Mutating a nanobody against an NTF2 domain-containing protein

The target is an NTF2 domain-containing protein from Pentapetalae, possibly one domain of it: MDPDAVAKAFVEHYYSTFDANRSGLANLYRESSMMTFEGQKGSQGIVAKLTSLPFQQCKHSITTVDCQPTGPAGGMLVFVSGNLQLVGEQRALKFSQTFHLMSTLQGDVYVLNDIYRLNHA

The starting binder is a nanobody: QVQLVESGGGLVQAGGSLRLSCAASGRTDDIIVMGWFRQAPGKERDIVAAILGISGEAYYADSVKGRFTISRDNAKNTVYLQMNSLKPEDTAVYYCNAVSLGSILRPGAGSWGQGTQVTVSS

A model of the two together, with the target as the first chain:
Amino acid sequence: MDPDAVAKAFVEHYYSTFDANRSGLANLYRESSMMTFEGQKGSQGIVAKLTSLPFQQCKHSITTVDCQPTGPAGGMLVFVSGNLQLVGEQRALKFSQTFHLMSTLQGDVYVLNDIYRLNHA
Amino acid sequence: QVQLVESGGGLVQAGGSLRLSCAASGRTDDIIVMGWFRQAPGKERDIVAAILGISGEAYYADSVKGRFTISRDNAKNTVYLQMNSLKPEDTAVYYCNAVSLGSILRPGAGSWGQGTQVTVSS
């Protein structure tokens, strides 16, 4: 399958799950995973962090997806930009997110590194 | 865990049309993208088209843009490839592929159909 199609399929699945039920993202994170959310780093309880965010329902709309392989180990770097619409808010926020996707030894995909940013300009 | 059954191949004259079908069964809830590949004798298996599982956004190889259309019927778990304005260069075995979320980084990943022959005569 074309890497660009694979990256876009991952991205649409990620945000569909995020927007519908964030706890469904648990299978994508491992103890080795690290997330930086608006400049705050954490490696424990990433999904719990996402579910505790101070906004209720939201909708991610994707503008761009870029991807690159990250070496012979078969990882993929994915960069996303788009808009985040919070329910009850008139204006959408711009966001970007970078994923470093890796496979476990069992061949399952997970997010090793994750950087999420709300862009204000 | 996912079974793919292709149909619709055959012999057609240049300029003609065919519609391929790929029915998915089994564990289909993890499929995030489906696509069509083709392999001419002595050549590599090349992507033809792909369709995303949620949005239905479609991607095409340059050689088929404007002539082929991929579509999906979610109720039937079936993906179609409408092939119009066929050329002798389109002659190949056409394979359906379905990729699950967990396997997206594995080479040659996903489930494959048995293939269906398309032959375009001049």
């Amino acid at each position: 399958m074309d890497p660009d199609a694979v990256a876009k399929a991952f991205v649409e699945h990620y945000y569909s799950t995020f927007d519908a039920n964030r706890s469904g993202l648990a299978n994508l994170y491992r103890e080795s995973s690290m997330m930086t959310f608006e400049g705050q780093k954490g490696s424990q309880g990433i999904v719990a962090k996402l579910t505790s965010l101070p906004f209720q329902q939201c909708k991610h709309s994707i503008t761009t997806v870029d991807c690159q392989p990250t070496g012979p180990a078969g990882g993929m770097l994915v960069f996303v930009s788009g808009n985040l619409q919070l329910v009850g808010e008139q204006r959408a926020l711009k966001f970007s997110q970078t994923f470093h996707l890796m496979s476990t030894l069992q061949g399952d995909v997970y997010v090793l590194n994750d950087i999420y940013r709300l862009n204000h300009a | 865990q996912v079974q793919l059954v292709e149909s619709g191949g055959g012999l057609v004259q240049a300029g003609g049309s065919l519609r391929l079908s790929c029915a998915a069964s089994g564990r289909t809830d993890d499929i995030i993208v489906m696509g069509w590949f083709r392999q001419a004798p002595g050549k590599e298996r090349d992507i033809v088209a792909a369709i995303l599982g949620i949005s239905g956004e479609a991607y095409y190889a340059d050689s088929v843009k404007g002539r082929f259309t991929i579509s999906r019927d979610n109720a039937k778990n079936t993906v179609y490839l409408q092939m119009n304005s066929l050329k002798p260069e389109d002659t190949a075995v056409y394979y359906c592929n379905a990729v699950s979320l967990g396997s997206i980084l594995r080479p040659g990943a996903g489930s494959w159909g048995q293939g269906t022959q398309v032959t375009v005569s001049s």

Numbering runs sequentially along each chain and follows no antibody scheme. All structures and binding changes here come from a model's predictions for each variant, and none is measured.

The site spans the target's N-terminus, its first helix and the adjoining strands. The binder's framework helps surround target Met1, while CDR2 lies along the helix at target Lys8, Ala9 and Glu12. CDR3 covers a nonpolar patch that includes target Val6, Phe10, Met76 and Val109.

What happens with serine in place of Gly35 in CDR1, plus alanine in place of Gly53 and arginine in place of Glu57 in CDR2? The variant is a far poorer predicted binder than the start. None of the new residues keeps a steady contact, and the binder loses hydrogen bonds from position 53 to target Glu12 and from Tyr59 to target Lys8. Arginine may be repelled by that lysine, though this step cannot separate the three mutations.

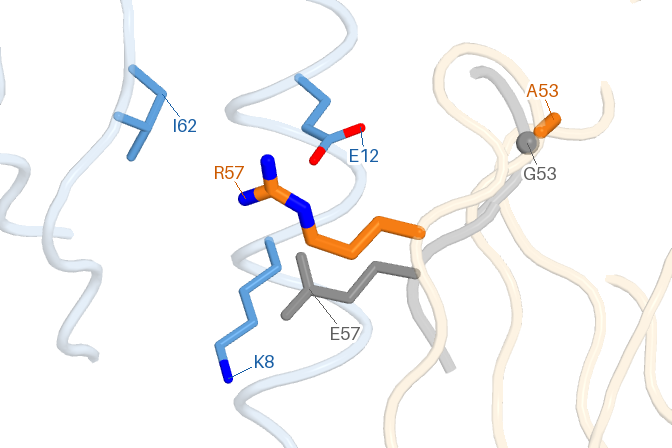
Arginine in place of Glu57 and alanine in place of Gly53 are shown with old side chains gray, new ones orange, and target Lys8, Glu12 and Ile62 blue. Dashes in these pictures mark polar contacts in a single prediction; some don't hold up in repeat predictions, and the text doesn't count them.

How does the starting design fare with histidine in place of Gly53 and, in CDR3, leucine in place of Gly102 and phenylalanine in place of Leu105? It is much less likely to bind, by the model. Originally, the glycines make backbone hydrogen bonds to target Glu12 and Val109, and binder Leu105 rests on the target's strands. All three replacements are bulkier, so crowding is plausible, but the variant cannot be placed reliably enough to tell.

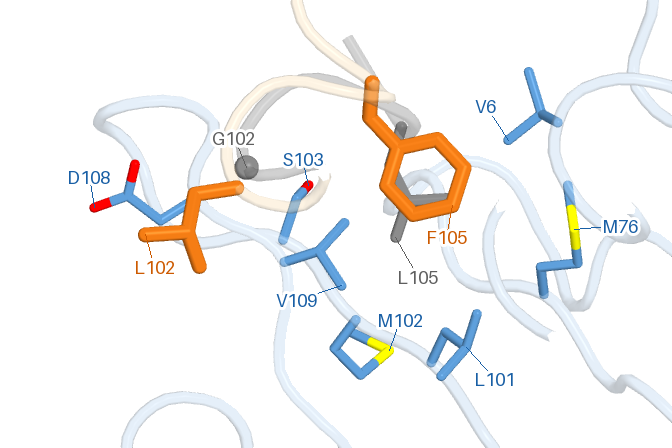
Phenylalanine in place of Leu105 and leucine in place of Gly102 appear with target Met76, Leu101, Met102 and Val109.

What does leucine in place of Val99 do alone in CDR3? Predicted binding is about the same, and the start remains the current lead. Both side chains lie against target Met1, which suggests that this nonpolar contact accepts an extra carbon without profiting from it.

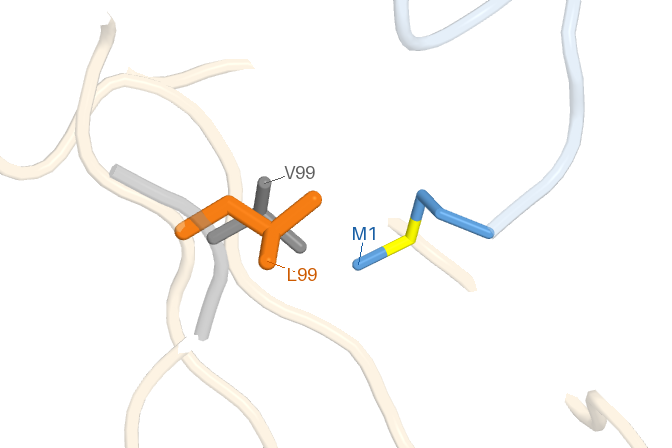
Leucine in place of Val99 is shown beside target Met1.

What follows from aspartate in place of Leu52 and tyrosine in place of Ile54 in CDR2, with phenylalanine in place of Leu101 in CDR3? This is a far poorer predicted binder, with no dependable placement. In the current lead, Leu52 and Ile54 lean on the target helix, and binder Leu101 meets target Phe10, His13 and Val109. Aspartate may be costly because it trades nonpolar surface for a negative charge near target Glu12.

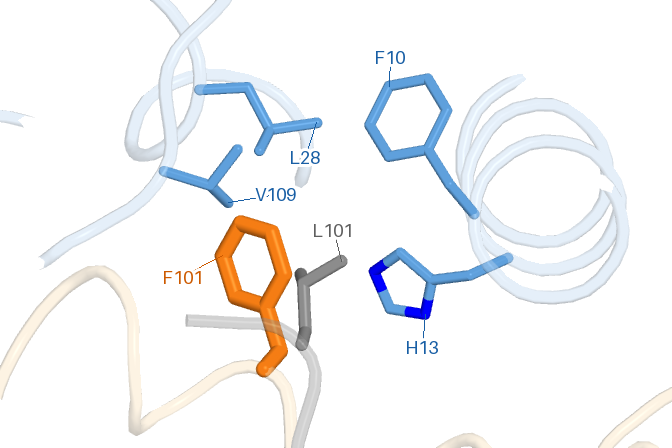
Phenylalanine in place of Leu101 is laid onto the earlier design's pose, with target Phe10, His13, Leu28 and Val109.

How does CDR3 respond to asparagine in place of Val99, alanine in place of Leu101 and aspartate in place of Gly102? The design is much less likely to bind, by the model, and its new contacts are uncertain. A polar group where valine met target Met1, and a lone methyl where leucine reached target Phe10, could both erode hydrophobic packing.

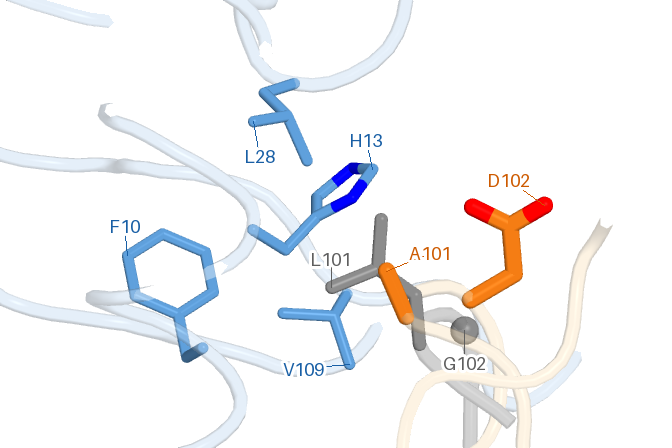
Alanine in place of Leu101 and aspartate in place of Gly102 appear with target Phe10, His13 and Val109.

What about phenylalanine in place of Leu52, aspartate in place of Gly53 and glycine in place of Tyr59, all in CDR2? The result is a far poorer predicted binder, and the model settles on no clear arrangement. Glycine removes the ring that lay on target Ala5 and Lys8, and aspartate brings a like charge toward target Glu12. Either could contribute, as could the bulk of phenylalanine.

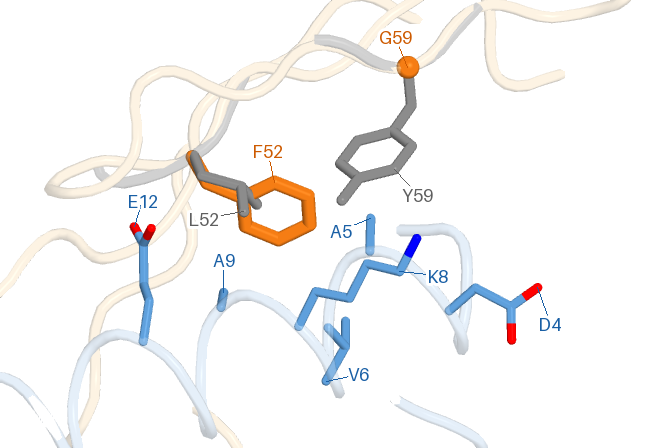
Phenylalanine in place of Leu52 and glycine in place of Tyr59 are overlaid on the earlier pose, with target Ala5, Lys8, Ala9 and Glu12.

What comes of threonine in place of Asn97, alanine in place of Gly102 and tryptophan in place of Arg106? This CDR3 variant is much less likely to bind, by the model. The original residues touch target Met1, Val109 and Gly107, respectively. With no trustworthy structure for the variant, the contacts do not explain the drop.

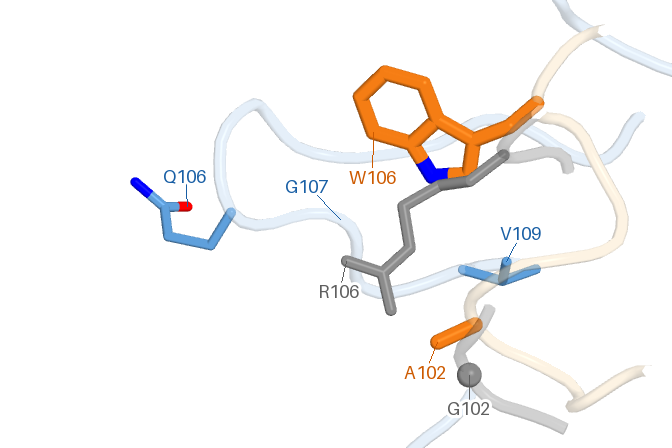
Alanine in place of Gly102 and tryptophan in place of Arg106 are drawn with target Gln106, Gly107 and Val109.

How does glutamate in place of Ile32 in CDR1 combine with valine in place of Ile104 and isoleucine in place of Leu105 in CDR3? Together they give a far poorer predicted binder, whose position is unresolved. Binder Ile32 had touched target Ala9, which offers a charge no partner. The CDR3 mutations stay hydrophobic, but their altered length and branching may fit less well around target Val6 and Val109.

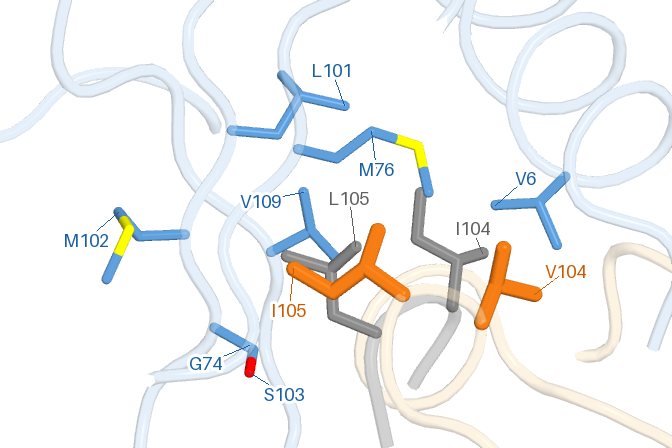
Isoleucine in place of Leu105 and valine in place of Ile104 appear with target Val6, Met76, Leu101 and Val109.

What is the effect of leucine in place of Ile32, lysine in place of Gly102 and leucine in place of Ile104? The variant is a better predicted binder and becomes the current lead. Binder position 32 shifts from target Ala9 to His13, and Leu104 keeps target Val6 and Phe10 while releasing Val109. Binder Lys102 exchanges glycine's backbone bond to target Val109 for a salt bridge with target Asp108 and a hydrogen bond to the backbone of target Gln106. Binder Leu101 also gains target Leu28, while Val99 loosens from target Met1. The charge pair may help, though this step does not isolate it.

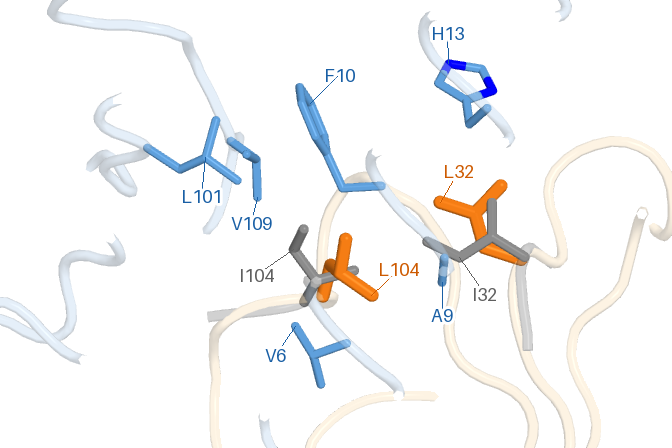
Leucine in place of Ile104 and leucine in place of Ile32 are shown with target Val6, Ala9, Phe10 and His13.

How does this new lead take valine in place of Leu52, glycine in place of Ile54 and asparagine in place of Leu105? It becomes much less likely to bind, by the model, and no convincing complex emerges. The first two mutations trim side chains that lay on the target helix, and the third offers a polar amide to target Met76, Leu101, Met102 and Val109. Lost hydrophobic packing is a likely cause.

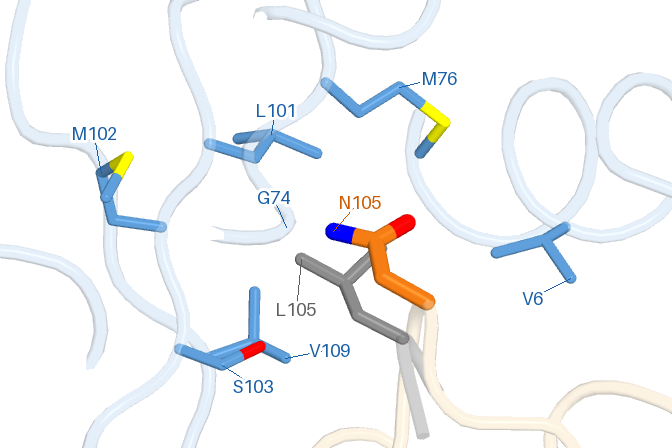
Asparagine in place of Leu105 is drawn with target Met76, Leu101, Met102 and Val109.

What results from arginine in place of Gly53, leucine in place of Val99 and glycine in place of Lys102? The design is about as likely to bind, by the model, so the current lead stands. The salt bridge to target Asp108 disappears, and binder Arg53 only grazes target Glu12, where glycine made a hydrogen bond. Binder Leu99 and Arg106 settle against target Met1 and Gly107, respectively, perhaps compensating. Neither Gly53 nor Lys102 appears indispensable to the binder.

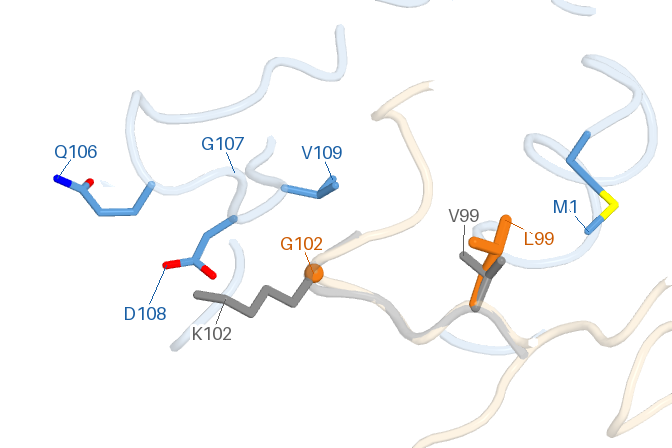
Glycine in place of Lys102 and leucine in place of Val99 appear with target Met1, Gly107 and Asp108.

What does methionine in place of Leu104 do by itself? It makes a better predicted binder and is carried forward. Methionine retains target Val6 and Phe10 and adds target Leu101 and Val109, probably because its longer, flexible chain reaches further into the patch. Elsewhere, binder Leu32 gains target Ala9 and Phe10, and binder Ile54 takes over from binder Leu101 at target His13, while CDR2 loses some contact with target Glu12.

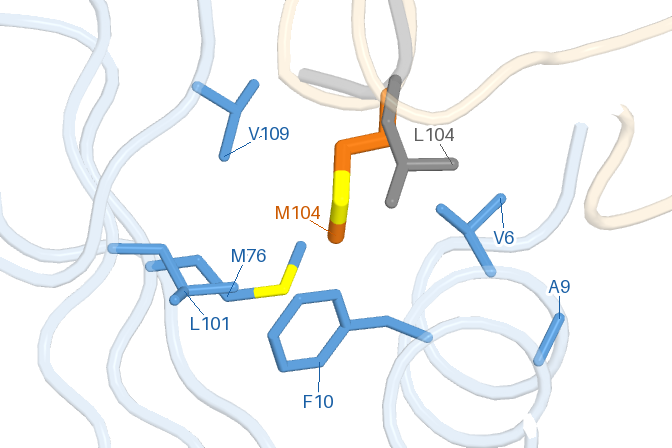
Methionine in place of Leu104 is shown among target Val6, Phe10, Leu101 and Val109.

What happens when CDR3 takes glycine in place of Ser103, leucine in place of Met104 and glutamine in place of Arg106? The design is more likely to bind, by the model, and becomes the current lead. Serine had no stable partner, whereas binder Gly103 forms a backbone-to-backbone hydrogen bond with target Gly107. Arginine only brushed that residue, whereas glutamine rests on it and hydrogen bonds to the backbone of target Leu105. Binder Leu104 gives up methionine's extra reach, so a closer fit to the target loop, perhaps eased by glycine's flexibility, may outweigh that loss.

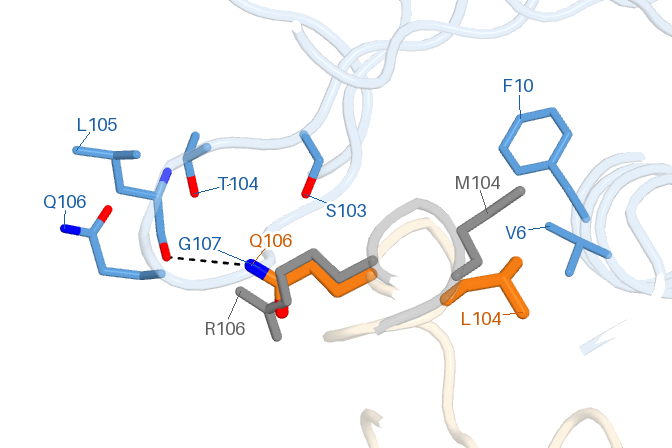
Leucine in place of Met104 and glutamine in place of Arg106 appear with target Val6, Phe10, Leu105 and Gly107.

How does alanine in place of Leu52 fare alone in CDR2? It gives a poorer predicted binder and is not kept. Leucine spans target Ala5, Lys8, Ala9 and Glu12, but alanine reaches only Ala5, and binder Ile54 also slips off target Glu12. New contacts from binder Tyr59 to target Asp2 and Asp4 apparently cannot replace this coverage of the helix.

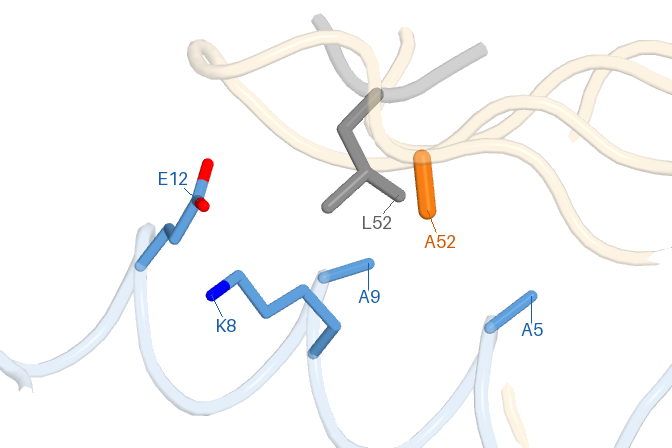
Alanine in place of Leu52 is drawn with target Ala5, Lys8, Ala9 and Glu12.

What about arginine in place of Ile54, leucine in place of Val99 and isoleucine in place of Gln106 on the binder? Predicted binding is essentially unchanged, and the current lead stays. Position 54 moves from target Glu12 to a hydrogen bond with target Ser16, and Leu99 closes on target Met1. Isoleucine lacks glutamine's amide, and the bond to the backbone of target Leu105 is lost. The gains and losses may simply cancel.

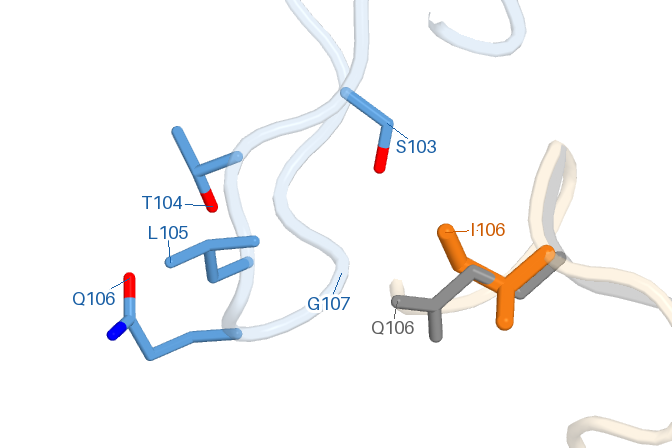
Isoleucine in place of binder Gln106 is shown with target Ser103, Thr104, Leu105 and Gly107.

The best design overall carries Leu32, Lys102, Gly103, Leu104 and Gln106, and is a far better predicted binder than the start, with a confidently modelled interface: QVQLVESGGGLVQAGGSLRLSCAASGRTDDILVMGWFRQAPGKERDIVAAILGISGEAYYADSVKGRFTISRDNAKNTVYLQMNSLKPEDTAVYYCNAVSLKGLLQPGAGSWGQGTQVTVSS

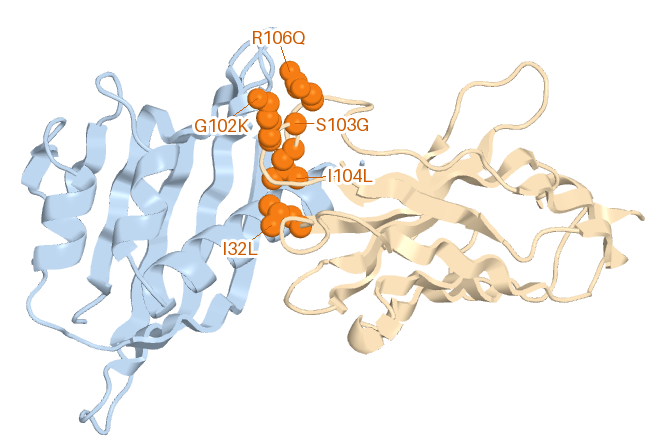
The final complex shows the target in pale blue and the binder in pale orange, with side chains that differ from the start as orange spheres.

Against this target, the predictions favor a hydrophobic center with polar contacts at its edge. Binder Leu101, Leu104 and Leu105 cover the patch between helix and strands, and methionine at 104 does better than leucine in their one direct comparison. Position 52 favors a nonpolar side chain long enough to span the helix, supported by binder Ile54 and Tyr59, with Leu32 on target His13. Binder Val33 and Phe37 hold target Met1, and valine or leucine serves at 99.

At the edge, the favored design pairs binder Ser55 with target Glu12, binder Glu57 with target Lys8, and binder Lys102 with target Asp108. Binder Gly103 and Gln106 hydrogen bond to the target loop's backbone, though none of these edge residues is tested alone. The predictions argue against shrinking binder Leu52 to alanine, and against combinations that put charged, polar or very small residues at the nonpolar contact positions.